Reading a nanobody interface one side chain at a time

The target is an actinomycete protein annotated as an S-adenosylmethionine tRNA ribosyltransferase, and the sequence used here may be just one domain of it. The binder, a nanobody, sits on a site made mostly of helices and a connecting loop, where charged and nonpolar side chains lie close together.

Target sequence: MPHPRRQLERIRDGDGPGADQARIAMTAEARPEQLRAAILALVHARGADSSICPSDAARAVAGDWRPLMPEAVDLARNLARSGAVQLTQRDRLLGPDDEWQGPIRIRLPRRSDG

Starting nanobody: QVQLQESGGGLEQPGGSLRLSCATSGVNFRIPLNGWYRQAPGKQRELVATFITETGPLYADFVEGRFTISRDNAKNTVYLQMNGLRPEDTAVYYCHAVLRDLGTGKYDNYWGQGTQVTVSS

Folding the sequences together gives this model.
Amino acid sequence: MPHPRRQLERIRDGDGPGADQARIAMTAEARPEQLRAAILALVHARGADSSICPSDAARAVAGDWRPLMPEAVDLARNLARSGAVQLTQRDRLLGPDDEWQGPIRIRLPRRSDG
Amino acid sequence: QVQLQESGGGLEQPGGSLRLSCATSGVNFRIPLNGWYRQAPGKQRELVATFITETGPLYADFVEGRFTISRDNAKNTVYLQMNGLRPEDTAVYYCHAVLRDLGTGKYDNYWGQGTQVTVSS
């Protein structure tokens, strides 16, 4: 996979899914706004059949990304509460307020058919 | 040319309420993001609430369910309903937007001039 920062830049410079969110991520001034928009940009660009991890968004917006990891996870929960994304672990859906251990994935919501 | 104009600030008692408004004037733009920030004397400006179109709001932890951001797209106006006000909410509140210029496609930040909120007994 390309480095998340380069991936976000390519999304910003294009007209495909996530482009508006990538432009927001690279325009907004507060870190929470940048991270939240980066999650949306990356997950939309990956499409419905793929997912990202929270570190993809942190790495896309900062070189020193590890300190951003708690906030990136919190923003992923916030987006899941609003219905903008779903959280999964080992392909199982997590509720946005569940407790879990280990890495998670962030994806576009699947259309409900059961 | 594009201008953000806040209103609704003032003096309130602890536990009281205020509703801030911010109208964006101008032509030929979209507003993919609005935010409210605050700055108390001697402190850094901090995010209070933000709204990305179609994805719902995000609030700072200190809001603790007391404030609600909303937007009237027909009027290009964003609101901050502030309930349960506390003395520590005293600050200048700034409206923020990221706008997309529909002619150039360029995204830029815009700020209002600020409105004072004072909470004291």
């Amino acid at each position: 996979m390309p480095h998340p920062r380069r991936q976000l830049e390519r999304i910003r410079d294009g007209d495909g899914p996530g482009a508006d969110q990538a432009r927001i991520a690279m325009t907004a001034e507060a870190r929470p706004e940048q991270l939240r928009a980066a999650i949306l940009a990356l997950v939309h660009a990956r499409g419905a059949d793929s997912s990202i991890c929270p570190s993809d968004a942190a790495r896309a917006v900062a070189g020193d990304w590890r300190p951003l990891m708690p906030e990136a996870v919190d923003l992923a929960r916030n987006l899941a509460r609003s219905g903008a994304v779903q959280l999964t672990q080992r392909d199982r859906l997590l509720g946005p307020d569940d407790e879990w251990q280990g890495p998670i994935r962030i994806r576009l919501p699947r259309r409900s058919d059961g | 040319q594009v201008q953000l104009q806040e209103s609704g600030g003032g003096l309130e008692q602890p536990g009281g309420s205020l509703r801030l408004s911010c109208a964006t004037s101008g032509v030929n733009f979209r507003i993919p993001l609005n935010g409210w920030y605050r700055q108390a004397p001697g402190k850094q400006r901090e995010l209070v609430a933000t709204f990305i179109t179609e994805t719902g709001p995000l609030y700072a932890d200190f809001v603790e369910g007391r404030f609600t951001i909303s937007r009237d797209n027909a009027k290009n106006t964003v609101y901050l309903q502030m309930n349960g006000l506390r003395p520590e909410d005293t600050a200048v509140y700034y409206c923020h937007a990221v706008l997309r210029d529909l002619g150039t496609g360029k995204y830029d930040n815009y700020w209002g001039q600020g409105t004072q909120v004072t909470v004291s007994s």

All the structures and binding outcomes below come from computation, and none has been measured. Residues are numbered sequentially along each chain, without an antibody numbering scheme. Each mutant carries one substitution in the nanobody and is compared with the working design, the best so far, which at first is the starting nanobody.

Tyr107His changes a residue in the binding loop CDR3 that hydrogen-bonds to target Asp20 and lies against target Arg23, Ile24 and Thr27. Predicted affinity falls sharply, and the mutant has no reliable placement on the target. Histidine's smaller, more polar ring probably covers this stretch of helix poorly.

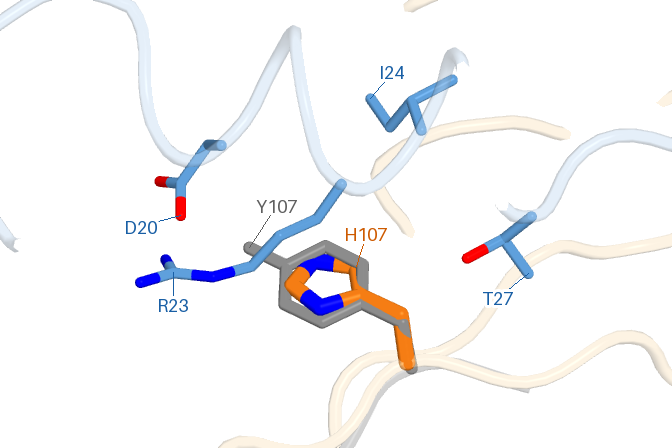
Tyr107His beside target Asp20, Arg23, Ile24 and Thr27, with the old side chain in gray, the new one in orange and target residues in blue. Each close-up shows one of several predicted models, with close polar atoms joined by dashes; the text goes by what most predictions agree on, which may be fewer bonds.

Also in CDR3, Asn109His replaces an amide that hydrogen-bonds to the backbone of target Thr27 and touches Thr27 and Glu29. This is predicted to be very damaging. The bound arrangement becomes uncertain, perhaps because a rigid ring cannot offer the same hydrogen bond in the space available.

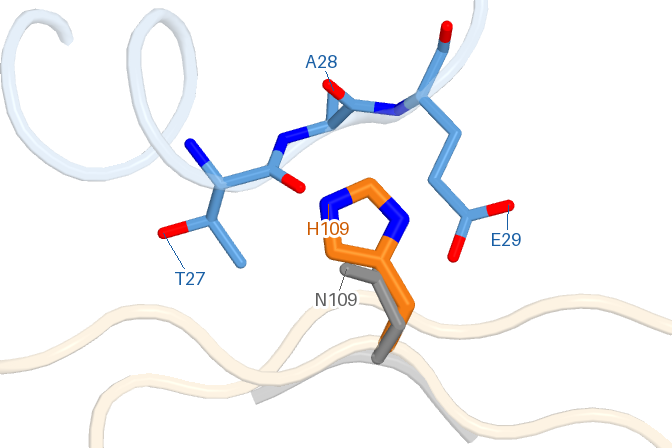
Asn109His laid onto the earlier design's pose, with target Thr27, Ala28 and Glu29.

In CDR2, Thr55Val swaps a hydroxyl for a methyl on a residue that rests against target Leu40. It is predicted to diminish binding. Valine only grazes target Leu40, Leu79, Ser82 and Ala84, so the added hydrophobicity seems to bring no closer fit.

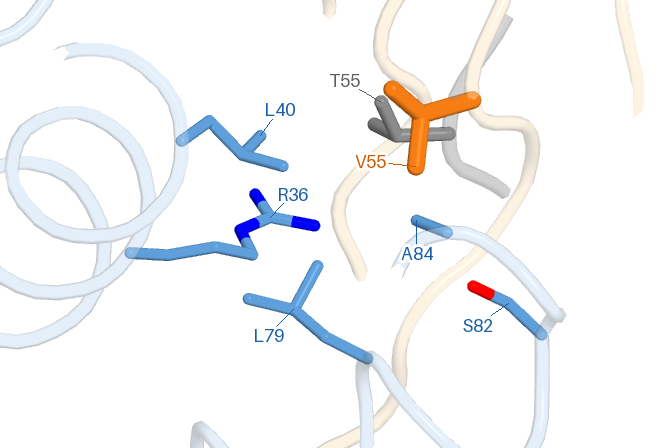
Thr55Val with target Arg36, Leu40, Leu79, Ser82 and Ala84.

Leu58Gln alters a CDR2 side chain packed against target Arg36, Leu75 and Asn78. The substitution is predicted to be severely harmful, and no dependable complex emerges. A polar amide is probably a poor partner for Leu75 and the hydrocarbon stem of Arg36.

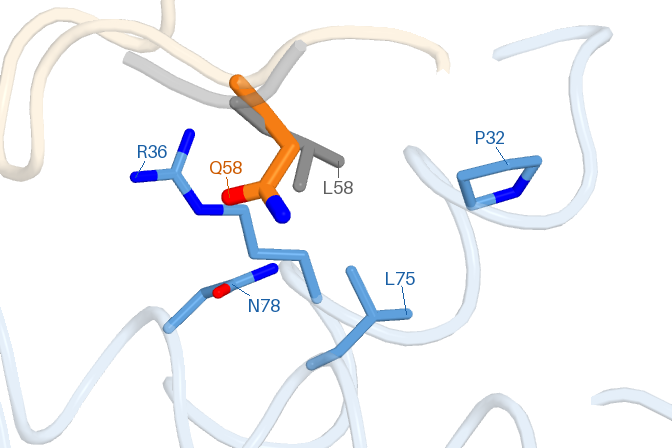
Leu58Gln with target Pro32, Arg36, Leu75 and Asn78.

Val98Ala shortens a CDR3 residue that contacts target Thr27 and Ala28. Predicted affinity falls steeply. The mutant's position on the target is unclear, but removing two methyl groups plausibly leaves a gap that these small target residues cannot fill.

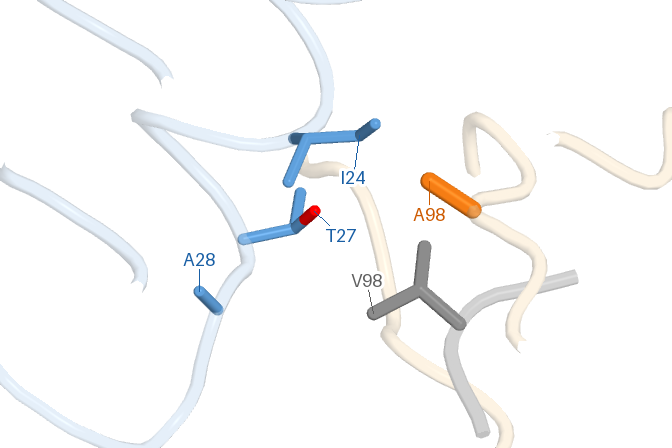
Val98Ala with target Ile24, Thr27 and Ala28.

Pro32Gly removes a ring in the nanobody's CDR1 that leans on target Ile24. This is predicted to diminish binding greatly, leaving no credible docked structure. Glycine both gives up a nonpolar surface and frees the backbone, and either could be responsible.

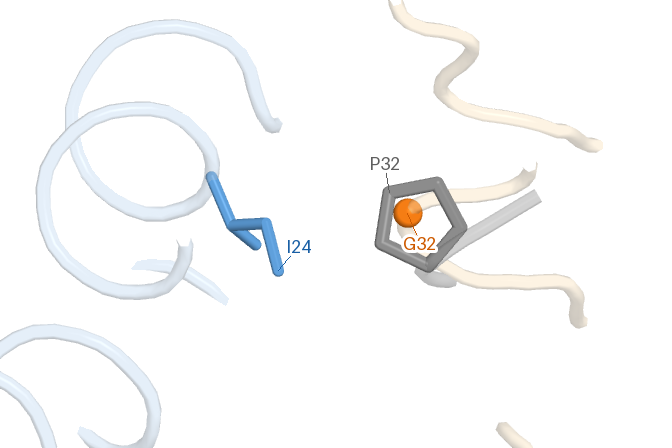
Pro32Gly laid onto the earlier design's pose, with target Ile24.

Thr55Leu puts a longer side chain where threonine meets target Leu40. The change is predicted to be harmful. Leucine still packs against Leu40 but finds no new partner. The contacts do not explain the loss, though with valine it suggests that aliphatic bulk is not enough here.

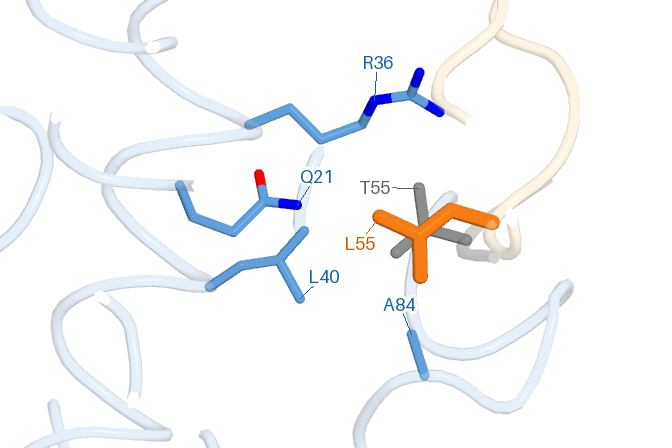
Thr55Leu with target Gln21, Arg36, Leu40 and Ala84.

Pro57Thr changes a CDR2 residue that only brushes target Arg36 and Asn78. Predicted affinity falls a long way, and the complex cannot be modelled with confidence. Such light contact hardly accounts for this, so proline may matter for holding the loop in shape.

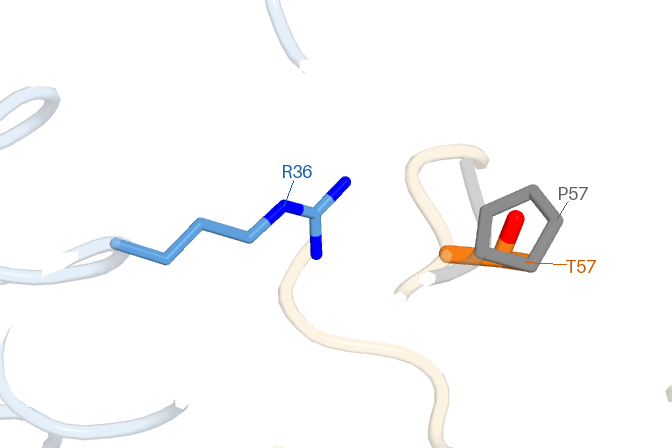
Pro57Thr laid onto the earlier design's pose, with target Arg36.

Tyr107Arg places a positive charge where tyrosine bonds to target Asp20 and covers Arg23, Ile24 and Thr27. It is predicted to be highly damaging, with no trustworthy binding arrangement. Arginine could in principle pair with Asp20, but it would also lie near the positive Arg23 and, like histidine, it lacks a broad nonpolar face.

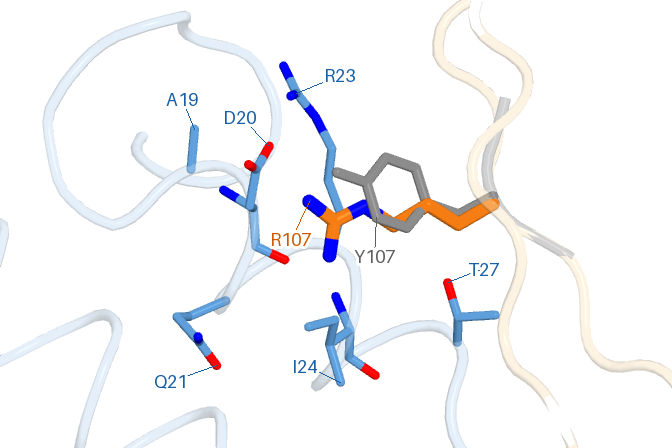
Tyr107Arg laid onto the earlier design's pose, with target Ala19, Asp20, Gln21, Arg23, Ile24 and Thr27.

Gly56Tyr adds a large ring to a CDR2 residue whose backbone hydrogen-bonds to target Arg36. Predicted affinity falls. That bond disappears, and tyrosine makes only a glancing contact with target Ser82. The loop may need a backbone shape that glycine adopts more easily than other residues.

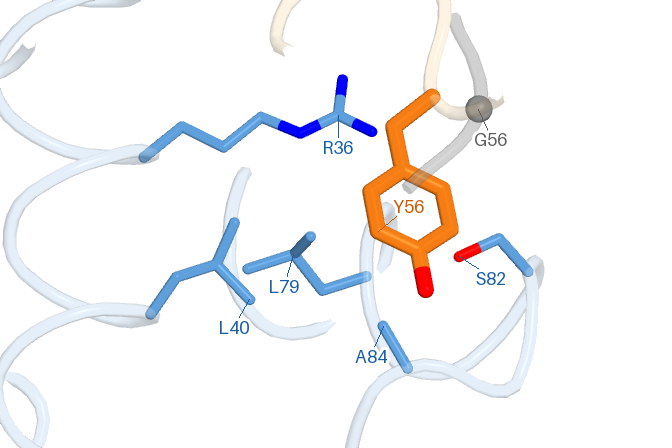
Gly56Tyr with target Arg36, Leu40, Leu79, Ser82 and Ala84.

In CDR1, Leu33Tyr enlarges a side chain that sits against target Glu33. This is predicted to be very harmful. No convincing complex results, possibly because the ring crowds Glu33, which also hydrogen-bonds to the nanobody's Tyr37 and Thr50.

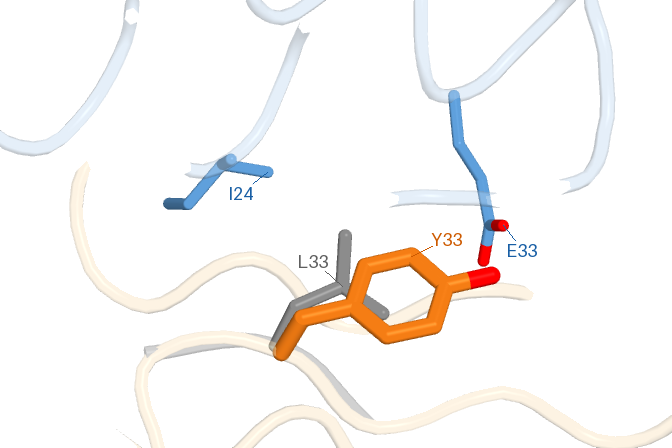
Leu33Tyr laid onto the earlier design's pose, with target Ile24 and Glu33.

Thr55Tyr brings an aromatic ring to the threonine position beside target Leu40. It is predicted to boost binding, and this mutant becomes the working design. Tyrosine keeps the Leu40 contact, packs against target Ala84 and hydrogen-bonds to target His44. Its advantage probably lies in combining reach, a flat packing surface and a polar tip, which neither valine nor leucine does.

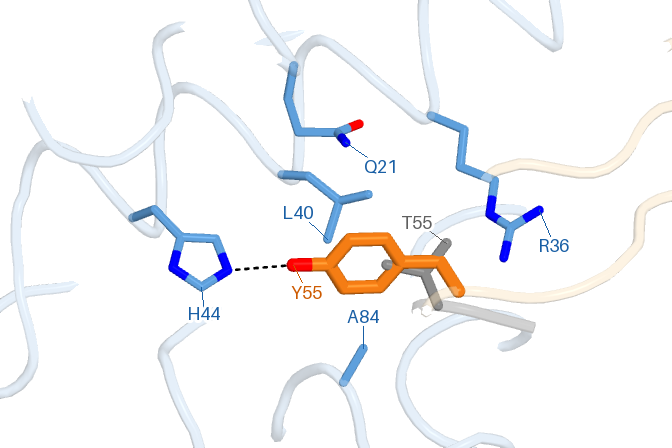
Thr55Tyr with target Gln21, Arg36, Leu40, His44 and Ala84.

Leu58Tyr replaces a leucine that, in the new working design, touches target Pro32, Arg36, Leu75 and Asn78. The substitution is predicted to be advantageous and is carried forward alongside Tyr55. The ring packs against target Pro32, Arg36 and Leu75 but no longer against Asn78. Since it gains no partner, the benefit may come from how well a flat, rigid face fits this surface.

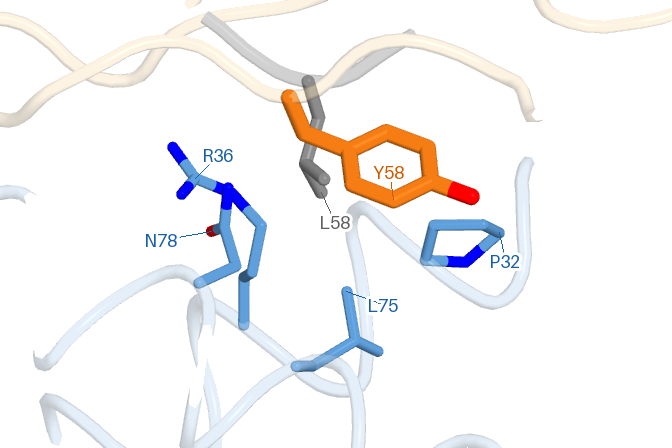
Leu58Tyr with target Pro32, Arg36, Leu75 and Asn78.

Tyr55Thr restores the original residue in place of the tyrosine that contacts target Leu40 and Ala84 and bonds to His44. Predicted affinity falls, so Tyr55 stays. Threonine loses the hydrogen bond and only skims target Arg36, Leu40, Leu79 and Ala84. The longer reach evidently still matters with Tyr58 present.

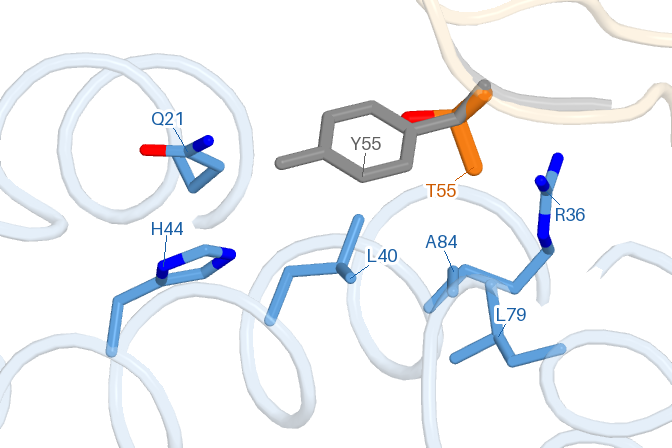
Tyr55Thr with target Gln21, Arg36, Leu40, His44, Leu79 and Ala84.

Tyr58Met puts a flexible chain where the ring meets target Pro32, Arg36 and Leu75. It is predicted to diminish binding substantially. Methionine touches the same residues, yet elsewhere the nanobody's Leu33 loses target Ile24, its Ile52 loses target Ala37, and its Pro57 loses a backbone hydrogen bond to target Asn78. Position 58 may therefore help seat the whole binder, a job that tyrosine and leucine seem to do better than the more flexible methionine and glutamine.

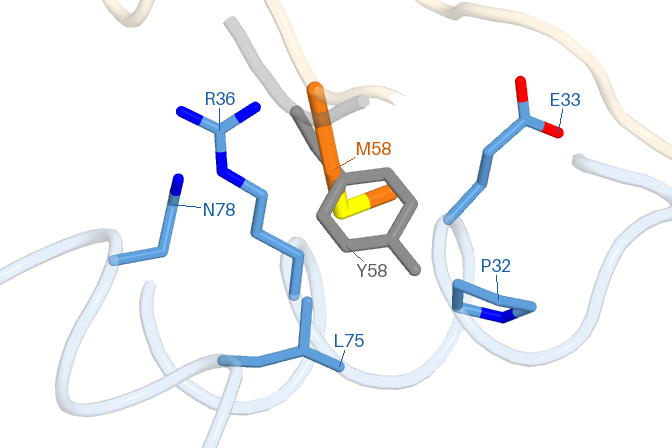
Tyr58Met with target Pro32, Glu33, Arg36, Leu75 and Asn78.

Gly56Pro stiffens the backbone at the residue that hydrogen-bonds to target Arg36. This is predicted to be damaging. Proline retains the bond and even packs against target Ser82, so the contacts do not explain the result. As with tyrosine here, the cost may lie in giving up glycine's conformational freedom.

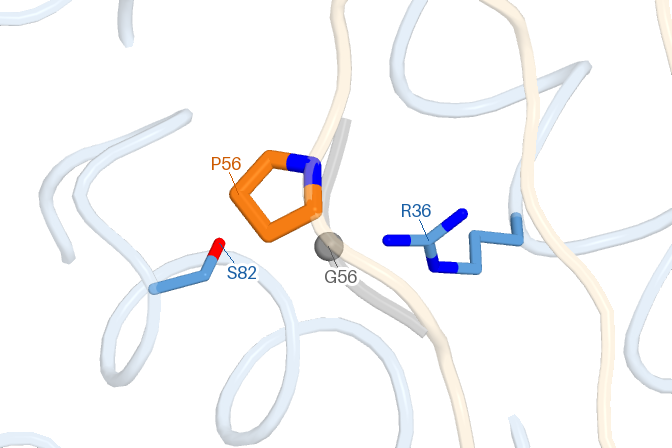
Gly56Pro with target Arg36 and Ser82.

Tyr107Phe removes the hydroxyl from the residue that bonds to target Asp20 and lies over Arg23, Ile24 and Thr27. It is predicted to be tolerated, with essentially no change, and the working design keeps tyrosine. Phenylalanine loses the hydrogen bond but packs against all of these residues. Taken with histidine and arginine, this suggests that the nonpolar ring matters more than the bond.

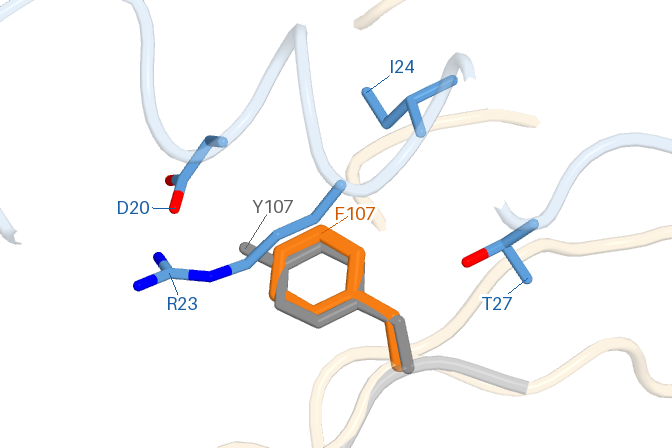
Tyr107Phe with target Asp20, Arg23, Ile24 and Thr27.

The best design overall carries Thr55Tyr and Leu58Tyr. It is predicted to bind far better than the starting nanobody, and its interface is modelled with confidence.

Final nanobody: QVQLQESGGGLEQPGGSLRLSCATSGVNFRIPLNGWYRQAPGKQRELVATFITEYGPYYADFVEGRFTISRDNAKNTVYLQMNGLRPEDTAVYYCHAVLRDLGTGKYDNYWGQGTQVTVSS

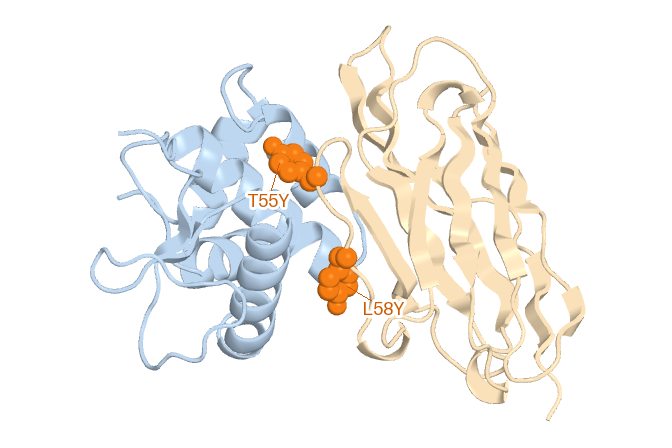
The whole final complex, with the target in pale blue, the binder in pale orange and the side chains that differ from the start as orange spheres.

For this target, the predictions favor aromatic rings at three binder positions. Position 55 does best with tyrosine, which spans target Leu40 and Ala84 and reaches His44. Position 58 prefers tyrosine against target Pro32, Arg36 and Leu75, while position 107 takes tyrosine or phenylalanine over target Arg23, Ile24 and Thr27.

Around these rings, the predictions favor keeping the binder's Gly56 and Pro57, probably for loop shape, its Pro32, Leu33 and Val98 for compact nonpolar packing, and its Asn109 for the bond to the target backbone. The modelled interface also includes hydrogen bonds from the binder's Tyr37 and Thr50 to target Glu33 and a salt bridge from its Arg100 to target Asp20, though no mutant tests these. The changes to avoid, by these predictions, are valine, leucine or threonine at 55, glutamine or methionine at 58, histidine or arginine at 107, a ring at 33 or 109, and smaller residues at 32 or 98.